The target was the plasmid stabilization system protein ParE from Duganella.

Target sequence: MTKPYSINVTHRAAAQIQRLAAWWQLNRPAASDAVSIELERAFALLAISPNLGTFARNAKLAGVRRIHLAKIHHHLYYRVRADAVDVLALWHTSRGNAPPV

Starting minibinder sequence: SRAERLFQLSLRFLRYVLAGEPDAEAEKVVRDILKKYLGIDEPVEPGKLPISLVKAVVLLWKYLEDKGLTAEEASTAFQRAAGEFVKEEAEKAQ

Predicted complex (target, then binder):
């Protein structure tokens, strides 16, 4: 049985998450918890299966992966370490560029 | 094959617990796990797990190990299933 990975959220990613959650609460009140719900699911999946995301070729750092959080229209960028996942960015899918990671 | 059956079971498990897709076999597995390891003998509904996903998956792997599967086999199948599940959810949302 493998151990779940711990999830560490960088200060930059945390700020992006908080900004999106606040925007969602203001602009999508019928689904005000959508950001937290999607991220809880994503973090749980990454803790169990950190390699599920594809490599983000447009990222500057080596080994950066991403997954699509379709319900909130964002990619979650992250990097896997020995026993942890570092969440690096939350980035809107309509943006053509990569986040500065 | 054994790997393909594990993949399909893992994917059905994720669909049941996260997407709320009705599935009588997934439900039976979830109920068996809750009763055997936690003593919970209450009804379950699709998408309404009484424990965290991480705990449920850890117990699923233990359940499968009790049936002769290695931790590596269970983890590999689940990783593949998680990838397919995320792809499916993304296709639904466009």

All structures and binding effects described here were predicted by computation, and none was measured experimentally.

For the p.Ala82Tyr variant of the binder, predicted binding to the target deteriorated relative to the starting design, which served as the template. Ala82, in binder helix 4, had rested against target loop residue Leu52. With tyrosine there, the complex could not be modelled with confidence, possibly because the ring did not fit where a methyl group had sat. The change was discarded.

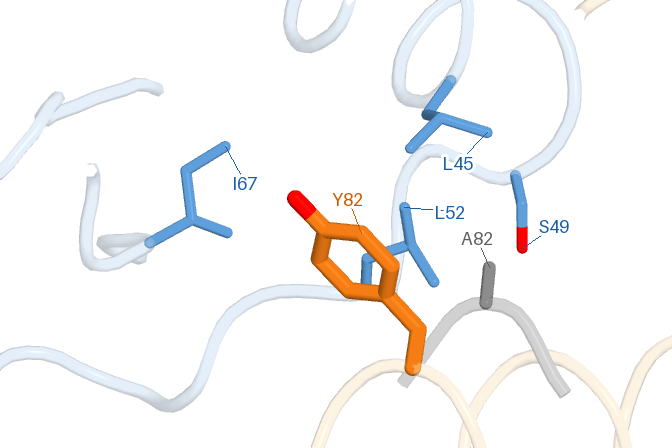
The p.Ala82Tyr change, with the old side chain in gray, the new one in orange, and target Leu45, Ser49, Leu52 and Ile67 in blue. In every panel, a dashed line is a polar contact in that particular model; a bond that most other predictions lack is treated as absent in the text.

The interaction made by the p.Glu89Asp variant was predicted to be weaker than that of the template. Glu89, in binder helix 4, had only grazed target Ala70 and Lys71, and the variant had no reliable placement. Aspartate kept the negative charge on a shorter side chain and may have reached the lysine less easily, although such marginal contacts explained little. Glu89 was retained.

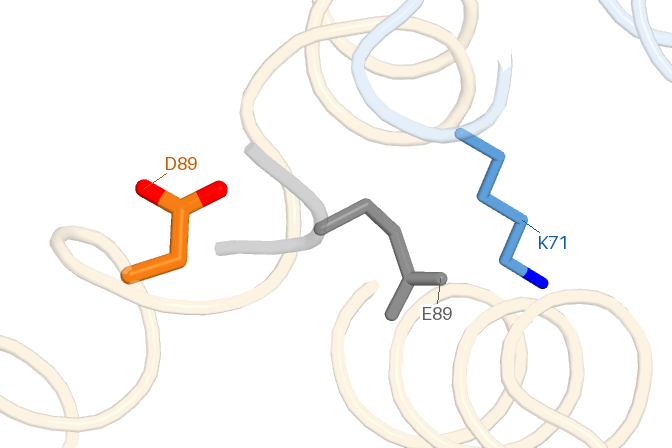
The p.Glu89Asp variant laid onto the template's pose, with target Lys71.

The binder was next modified through p.Trp61Thr, and its computed affinity fell. Trp61, in binder helix 3, had lain against target Met1 and Ile48, whereas the threonine variant gave no dependable bound structure. A small, polar side chain probably could not cover the nonpolar surface spanned by the indole ring. The template stayed as it was.

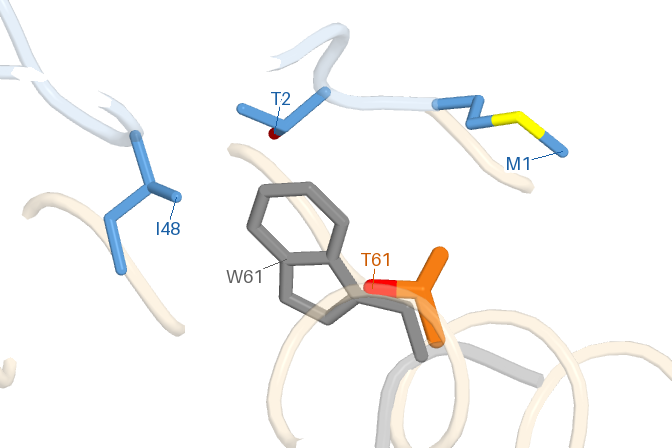
The p.Trp61Thr change beside target Met1, Thr2 and Ile48.

Introducing p.Gln79Tyr was predicted to lower binding. Gln79, in binder helix 4, had packed against Ser49, a loop residue just beyond the target helix. The variant's position on the target was uncertain, so new contacts could not be assigned. A bulky, rigid ring may have suited this polar spot less well than the flexible amide, and the change was not kept.

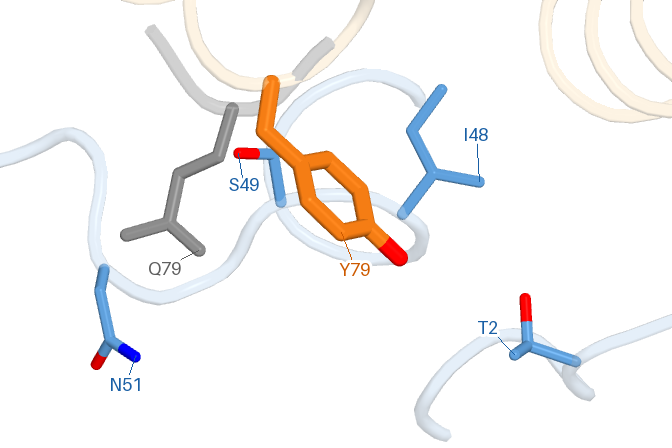
The p.Gln79Tyr change with target Thr2, Ile48, Ser49 and Asn51.

Binding was evaluated for p.Leu18Pro, which impaired it in the model. Leu18, in binder helix 1, had contacted Arg41 and Leu45 on successive turns of the target helix. No convincing complex emerged with proline, which has less nonpolar reach and lacks the backbone amide hydrogen used in helical bonding. Both lost packing and a distorted helix were plausible causes. Leucine was retained.

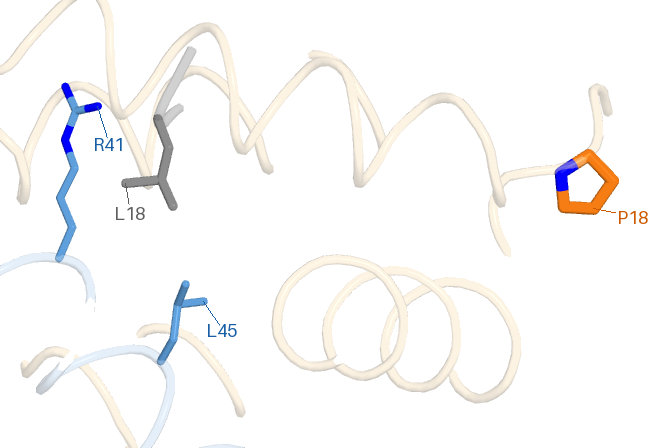
The p.Leu18Pro variant superimposed on the template's pose, with target Arg41 and Leu45.

For the p.Gln79Met variant, modelled binding worsened. The contact between binder Gln79 and target Ser49 gave way to a poorly defined complex. Methionine is flexible and close to glutamine in size, so the loss of a polar end group offered a better common explanation than bulk for this result and the tyrosine result. The change was dropped.

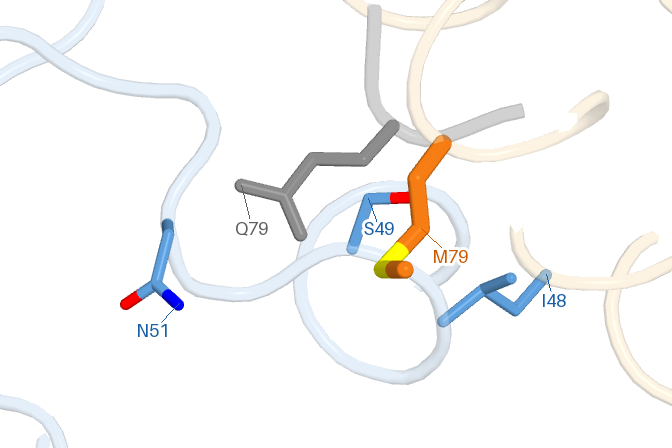
The p.Gln79Met change near target Ile48, Ser49 and Asn51.

The interaction made by the p.Phe78Leu variant lost predicted strength against the template. Phe78, in binder helix 4, had pressed against target Ile48, and the leucine variant could not be positioned reliably. Because leucine is also hydrophobic, the result suggested that the size or flat face of the ring mattered for covering that isoleucine. Phe78 remained in place.

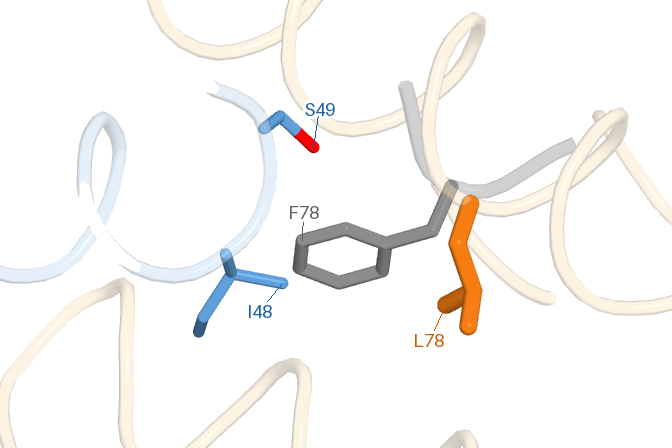
The p.Phe78Leu variant laid onto the template's pose, with target Ile48 and Ser49.

When the binder was modified through p.Val57Leu, its expected affinity fell. Val57 had met target Ile48 from binder helix 3, but no trustworthy arrangement was obtained with leucine. The change preserved nonpolar character while lengthening the side chain, which pointed to limited room against the target helix. Valine was kept.

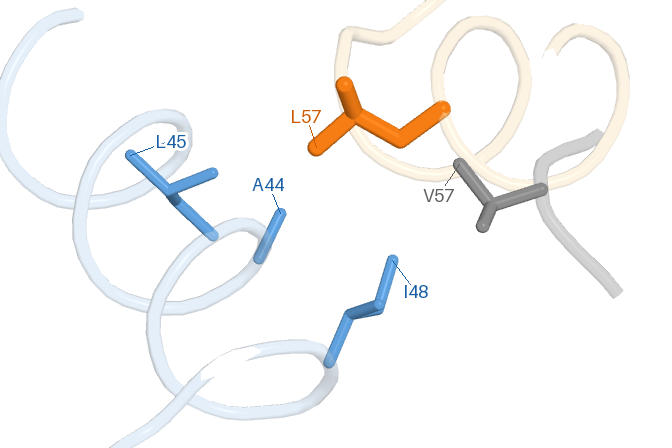
The p.Val57Leu change facing target Ala44, Leu45 and Ile48.

Introducing p.Gln79Glu raised predicted binding, and this variant became the template. Where binder Gln79 had packed against target Ser49, glutamate only brushed Ser49 and Asn51. Elsewhere, binder Leu53 exchanged target Leu45 for Arg41, and binder Val54 lost target Ile48. These contacts did not readily explain the gain. Together with the tyrosine and methionine results, however, it suggested that a strongly polar side chain suited this target loop.

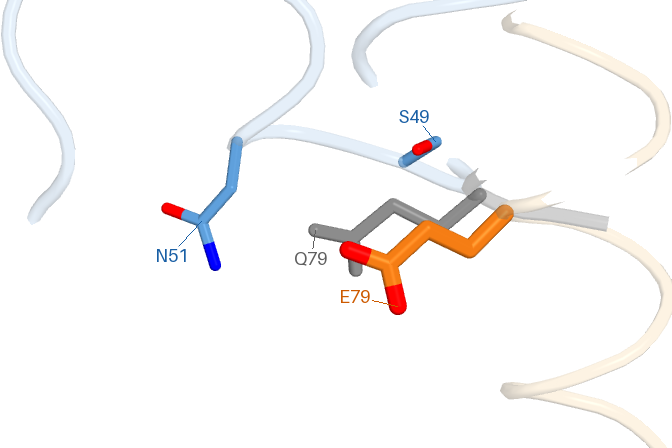
The p.Gln79Glu change beside target Ser49 and Asn51.

Binding was evaluated for p.Phe85Tyr, which was computed to help it. Phe85, in binder helix 4, had leaned on target Leu45, whereas the tyrosine made no consistent target contact. Binder Leu53 returned from target Arg41 to Leu45, binder Val54 regained target Ile48, and binder Glu79 formed a hydrogen bond to the backbone of target Asn51. The added hydroxyl may therefore have acted indirectly, by adjusting how the binder sat. The change was carried forward.

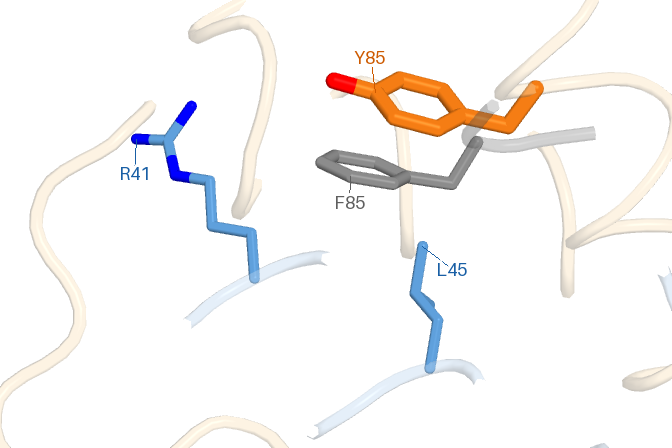
The p.Phe85Tyr change with target Arg41 and Leu45.

For the p.Leu53Pro variant, predicted binding improved. Leu53, in binder helix 3, had contacted target Ala44 and Leu45, while proline met Glu40, a turn earlier on the target helix, and the binder shifted. New packing joined binder Leu14 to target Ile48, binder Val54 to target Phe43, and binder Val57 to target Ala44. Binder Val54 and Trp61 both left target Ile48, and the hydrogen bond from binder Glu79 disappeared. Proline is often tolerated near the start of a helix, which may have distinguished this site from binder position 18, and the gain plausibly came from the repositioning as a whole. This variant became the template.

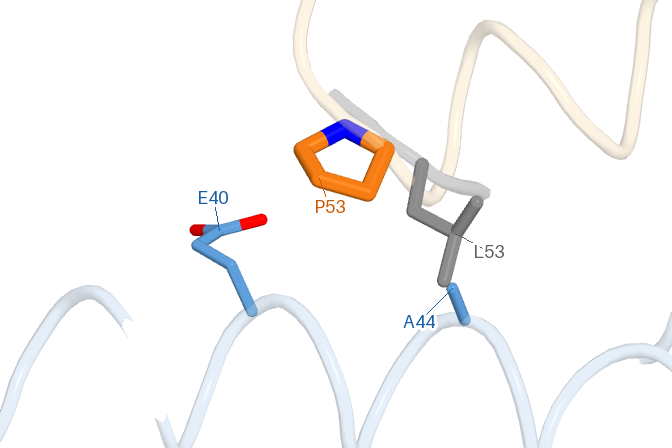
The p.Leu53Pro change, with the previous binder laid onto the new pose, beside target Glu40 and Ala44.

The interaction made by the p.Ala82Val variant kept roughly the predicted strength of the template. Binder Ala82 now lay against target Ile48, and valine extended that contact to Leu45, Ser49 and Leu52. Binder Leu14 meanwhile moved from target Ile48 to Leu45. The site apparently accepted a modest increase in size, but the broader contact brought no net benefit, and alanine was retained.

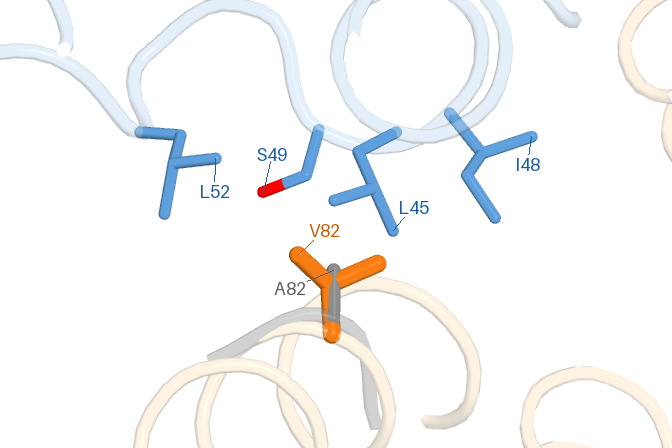
The p.Ala82Val change among target Leu45, Ile48, Ser49 and Leu52.

The binder was then modified through p.Ala71Glu, and its modelled affinity fell sharply. Ala71, in binder helix 4, had no persistent target contact in the template, whereas glutamate reached target Thr2. Binder Leu14 gained target Leu45, but binder Ala82 lost target Ile48. A longer, charged side chain beside the target's N terminus may have disturbed the seating of helix 4, although the contacts did not account for the size of the drop. The change was rejected.

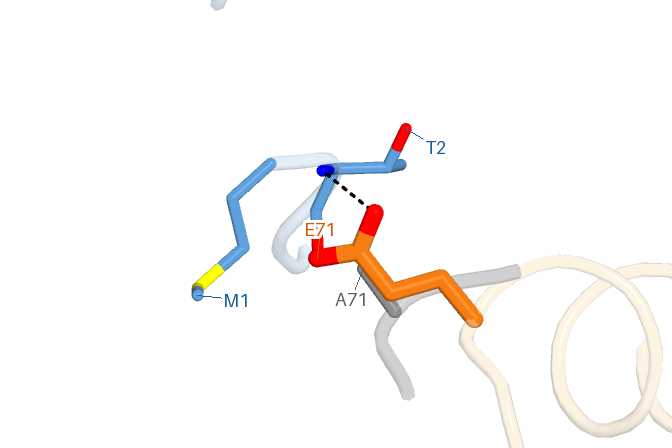
The p.Ala71Glu change near target Met1 and Thr2.

Introducing p.Val58His was predicted to strengthen binding. Val58, in binder helix 3, had rested on target Pro4. Histidine preserved that contact and added a hydrogen bond to the backbone of target Tyr5, while binder Val54 gained Ile7 in the adjoining target strand. The imidazole probably suited this stretch because it offered both a flat surface for the proline and a polar nitrogen for the exposed backbone. The change entered the template.

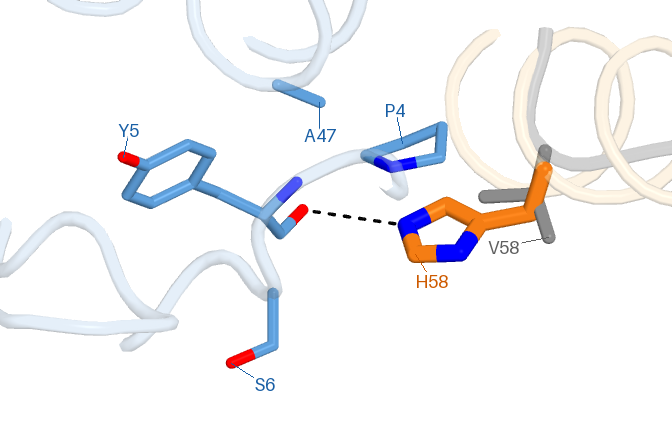
The p.Val58His change with target Pro4, Tyr5, Ser6 and Ala47.

Binding was evaluated for p.Val57Phe, which weakened it in the prediction. Binder Val57 had bridged target Ala44 and Ile48, but phenylalanine contacted only Ile48. As with leucine earlier, a larger hydrophobic residue fared worse, consistent with a compact side chain fitting best between these turns of the target helix. The template was unchanged.

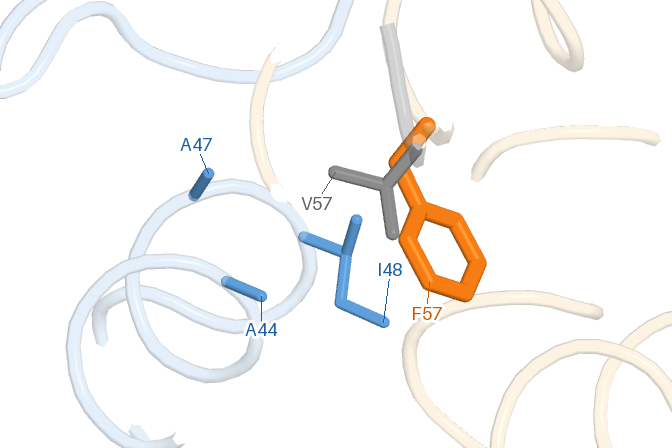
The p.Val57Phe change facing target Ala44, Ala47 and Ile48.

For the p.Trp61Gln variant, computed binding deteriorated markedly. In the template, binder Trp61 had covered target Lys3 and Pro4. Glutamine instead met target Ile48, and the binder moved, separating its Val54 from target Ile7 and Phe43 and transferring its Leu14 from target Ile48 to Leu45. A new hydrogen bond from binder Glu65 to target Thr2 and a contact between binder Phe78 and target Ser49 did not compensate. Read alongside the threonine result, this implied that the broad indole helped hold the binder in position. Tryptophan was retained.

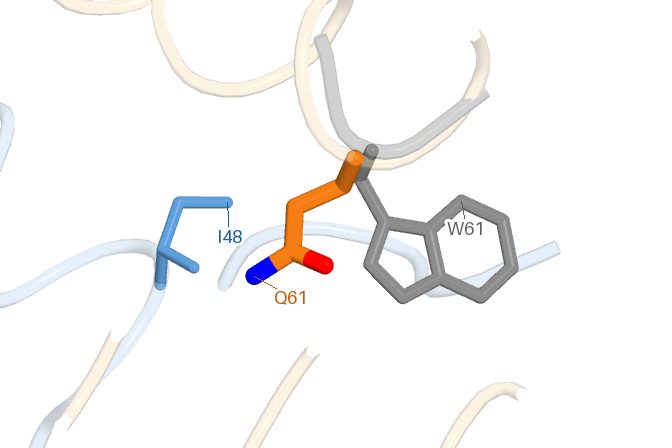
The p.Trp61Gln change, with the previous binder laid onto the new pose, beside target Ile48.

The interaction made by the p.Ala82Gly variant was modelled as weaker than that of the template. Binder Ala82 had packed against target Ile48, whereas glycine merely skimmed Leu45, Ser49 and Leu52. The backbone of binder Phe78 gained a hydrogen bond to target Ser49, but removing the methyl group probably cost both nonpolar packing and helix stability. The change was not adopted.

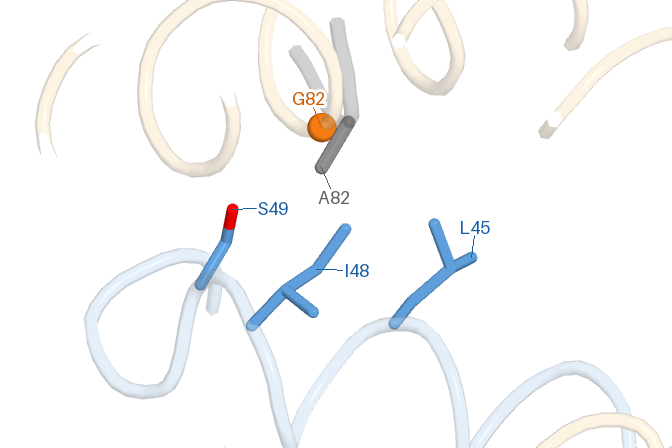
The p.Ala82Gly change with target Leu45, Ile48 and Ser49.

With the binder modified through p.Ala19Lys, its predicted affinity held about steady. Alanine and lysine at this position in binder helix 1 both made only glancing contact with target Arg41, and binder Val57 lost target Ala44 in the variant. The site seemed peripheral enough to tolerate a positive charge near the arginine. The template kept Ala19.

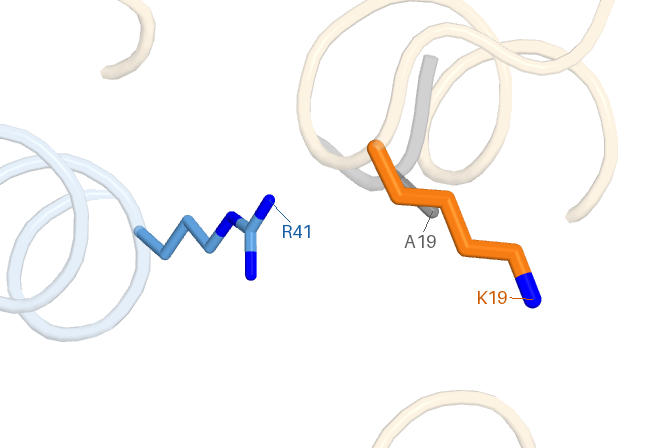
The p.Ala19Lys change near target Arg41.

Introducing p.His58Phe was predicted to lower binding greatly. Like binder His58, phenylalanine lay against target Pro4, but it could not form the hydrogen bond to the backbone of target Tyr5. Binder Val54 also lost target Ile7, and binder Val57 lost target Ala44. An aromatic ring alone thus appeared insufficient, supporting the inference that histidine's advantage lay in its polar nitrogen. The change was discarded.

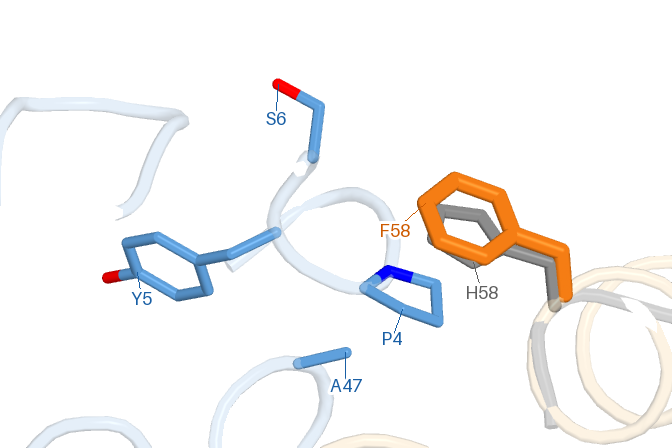
The p.His58Phe change with target Pro4, Tyr5, Ser6 and Ala47.

The best design overall combined p.Leu53Pro, p.Val58His, p.Gln79Glu and p.Phe85Tyr. Its interface was modelled with confidence, and its predicted binding was far better than that of the starting design.

Final minibinder sequence: SRAERLFQLSLRFLRYVLAGEPDAEAEKVVRDILKKYLGIDEPVEPGKLPISPVKAVHLLWKYLEDKGLTAEEASTAFERAAGEYVKEEAEKAQ

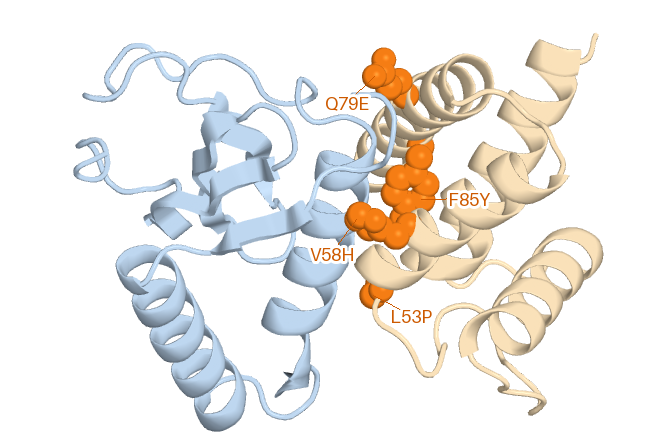
The whole final complex, with the target in pale blue, the binder in pale orange and the side chains that differ from the start as orange spheres.

The predictions favored a binder with a closely fitted nonpolar surface against the target helix. In the final complex, binder Leu14, Val57, Phe78 and Ala82 surrounded target Ile48, and binder Leu18, Tyr85 and Val86 covered target Leu45, although the tyrosine contact had not been steady when first introduced. The preferred binder residues were a compact valine at 57, an aromatic ring at 78, alanine or valine at 82, and tyrosine over phenylalanine at 85. Proline at 53 met target Glu40 and accompanied a shift that brought binder Val54 onto target Phe43.

Along the target's N-terminal segment, the predictions favored a broad tryptophan at binder position 61 over target Lys3 and Pro4, and a histidine at 58 able to hydrogen bond to the backbone of target Tyr5. Beside target Ser49, glutamate was the best residue tried at binder position 79. The binder changes to avoid, on these predictions, were proline at 18, larger side chains at 57, a purely nonpolar ring at 58, smaller polar residues at 61, glutamate at 71, leucine at 78, methionine or tyrosine at 79, glycine or tyrosine at 82, and aspartate at 89.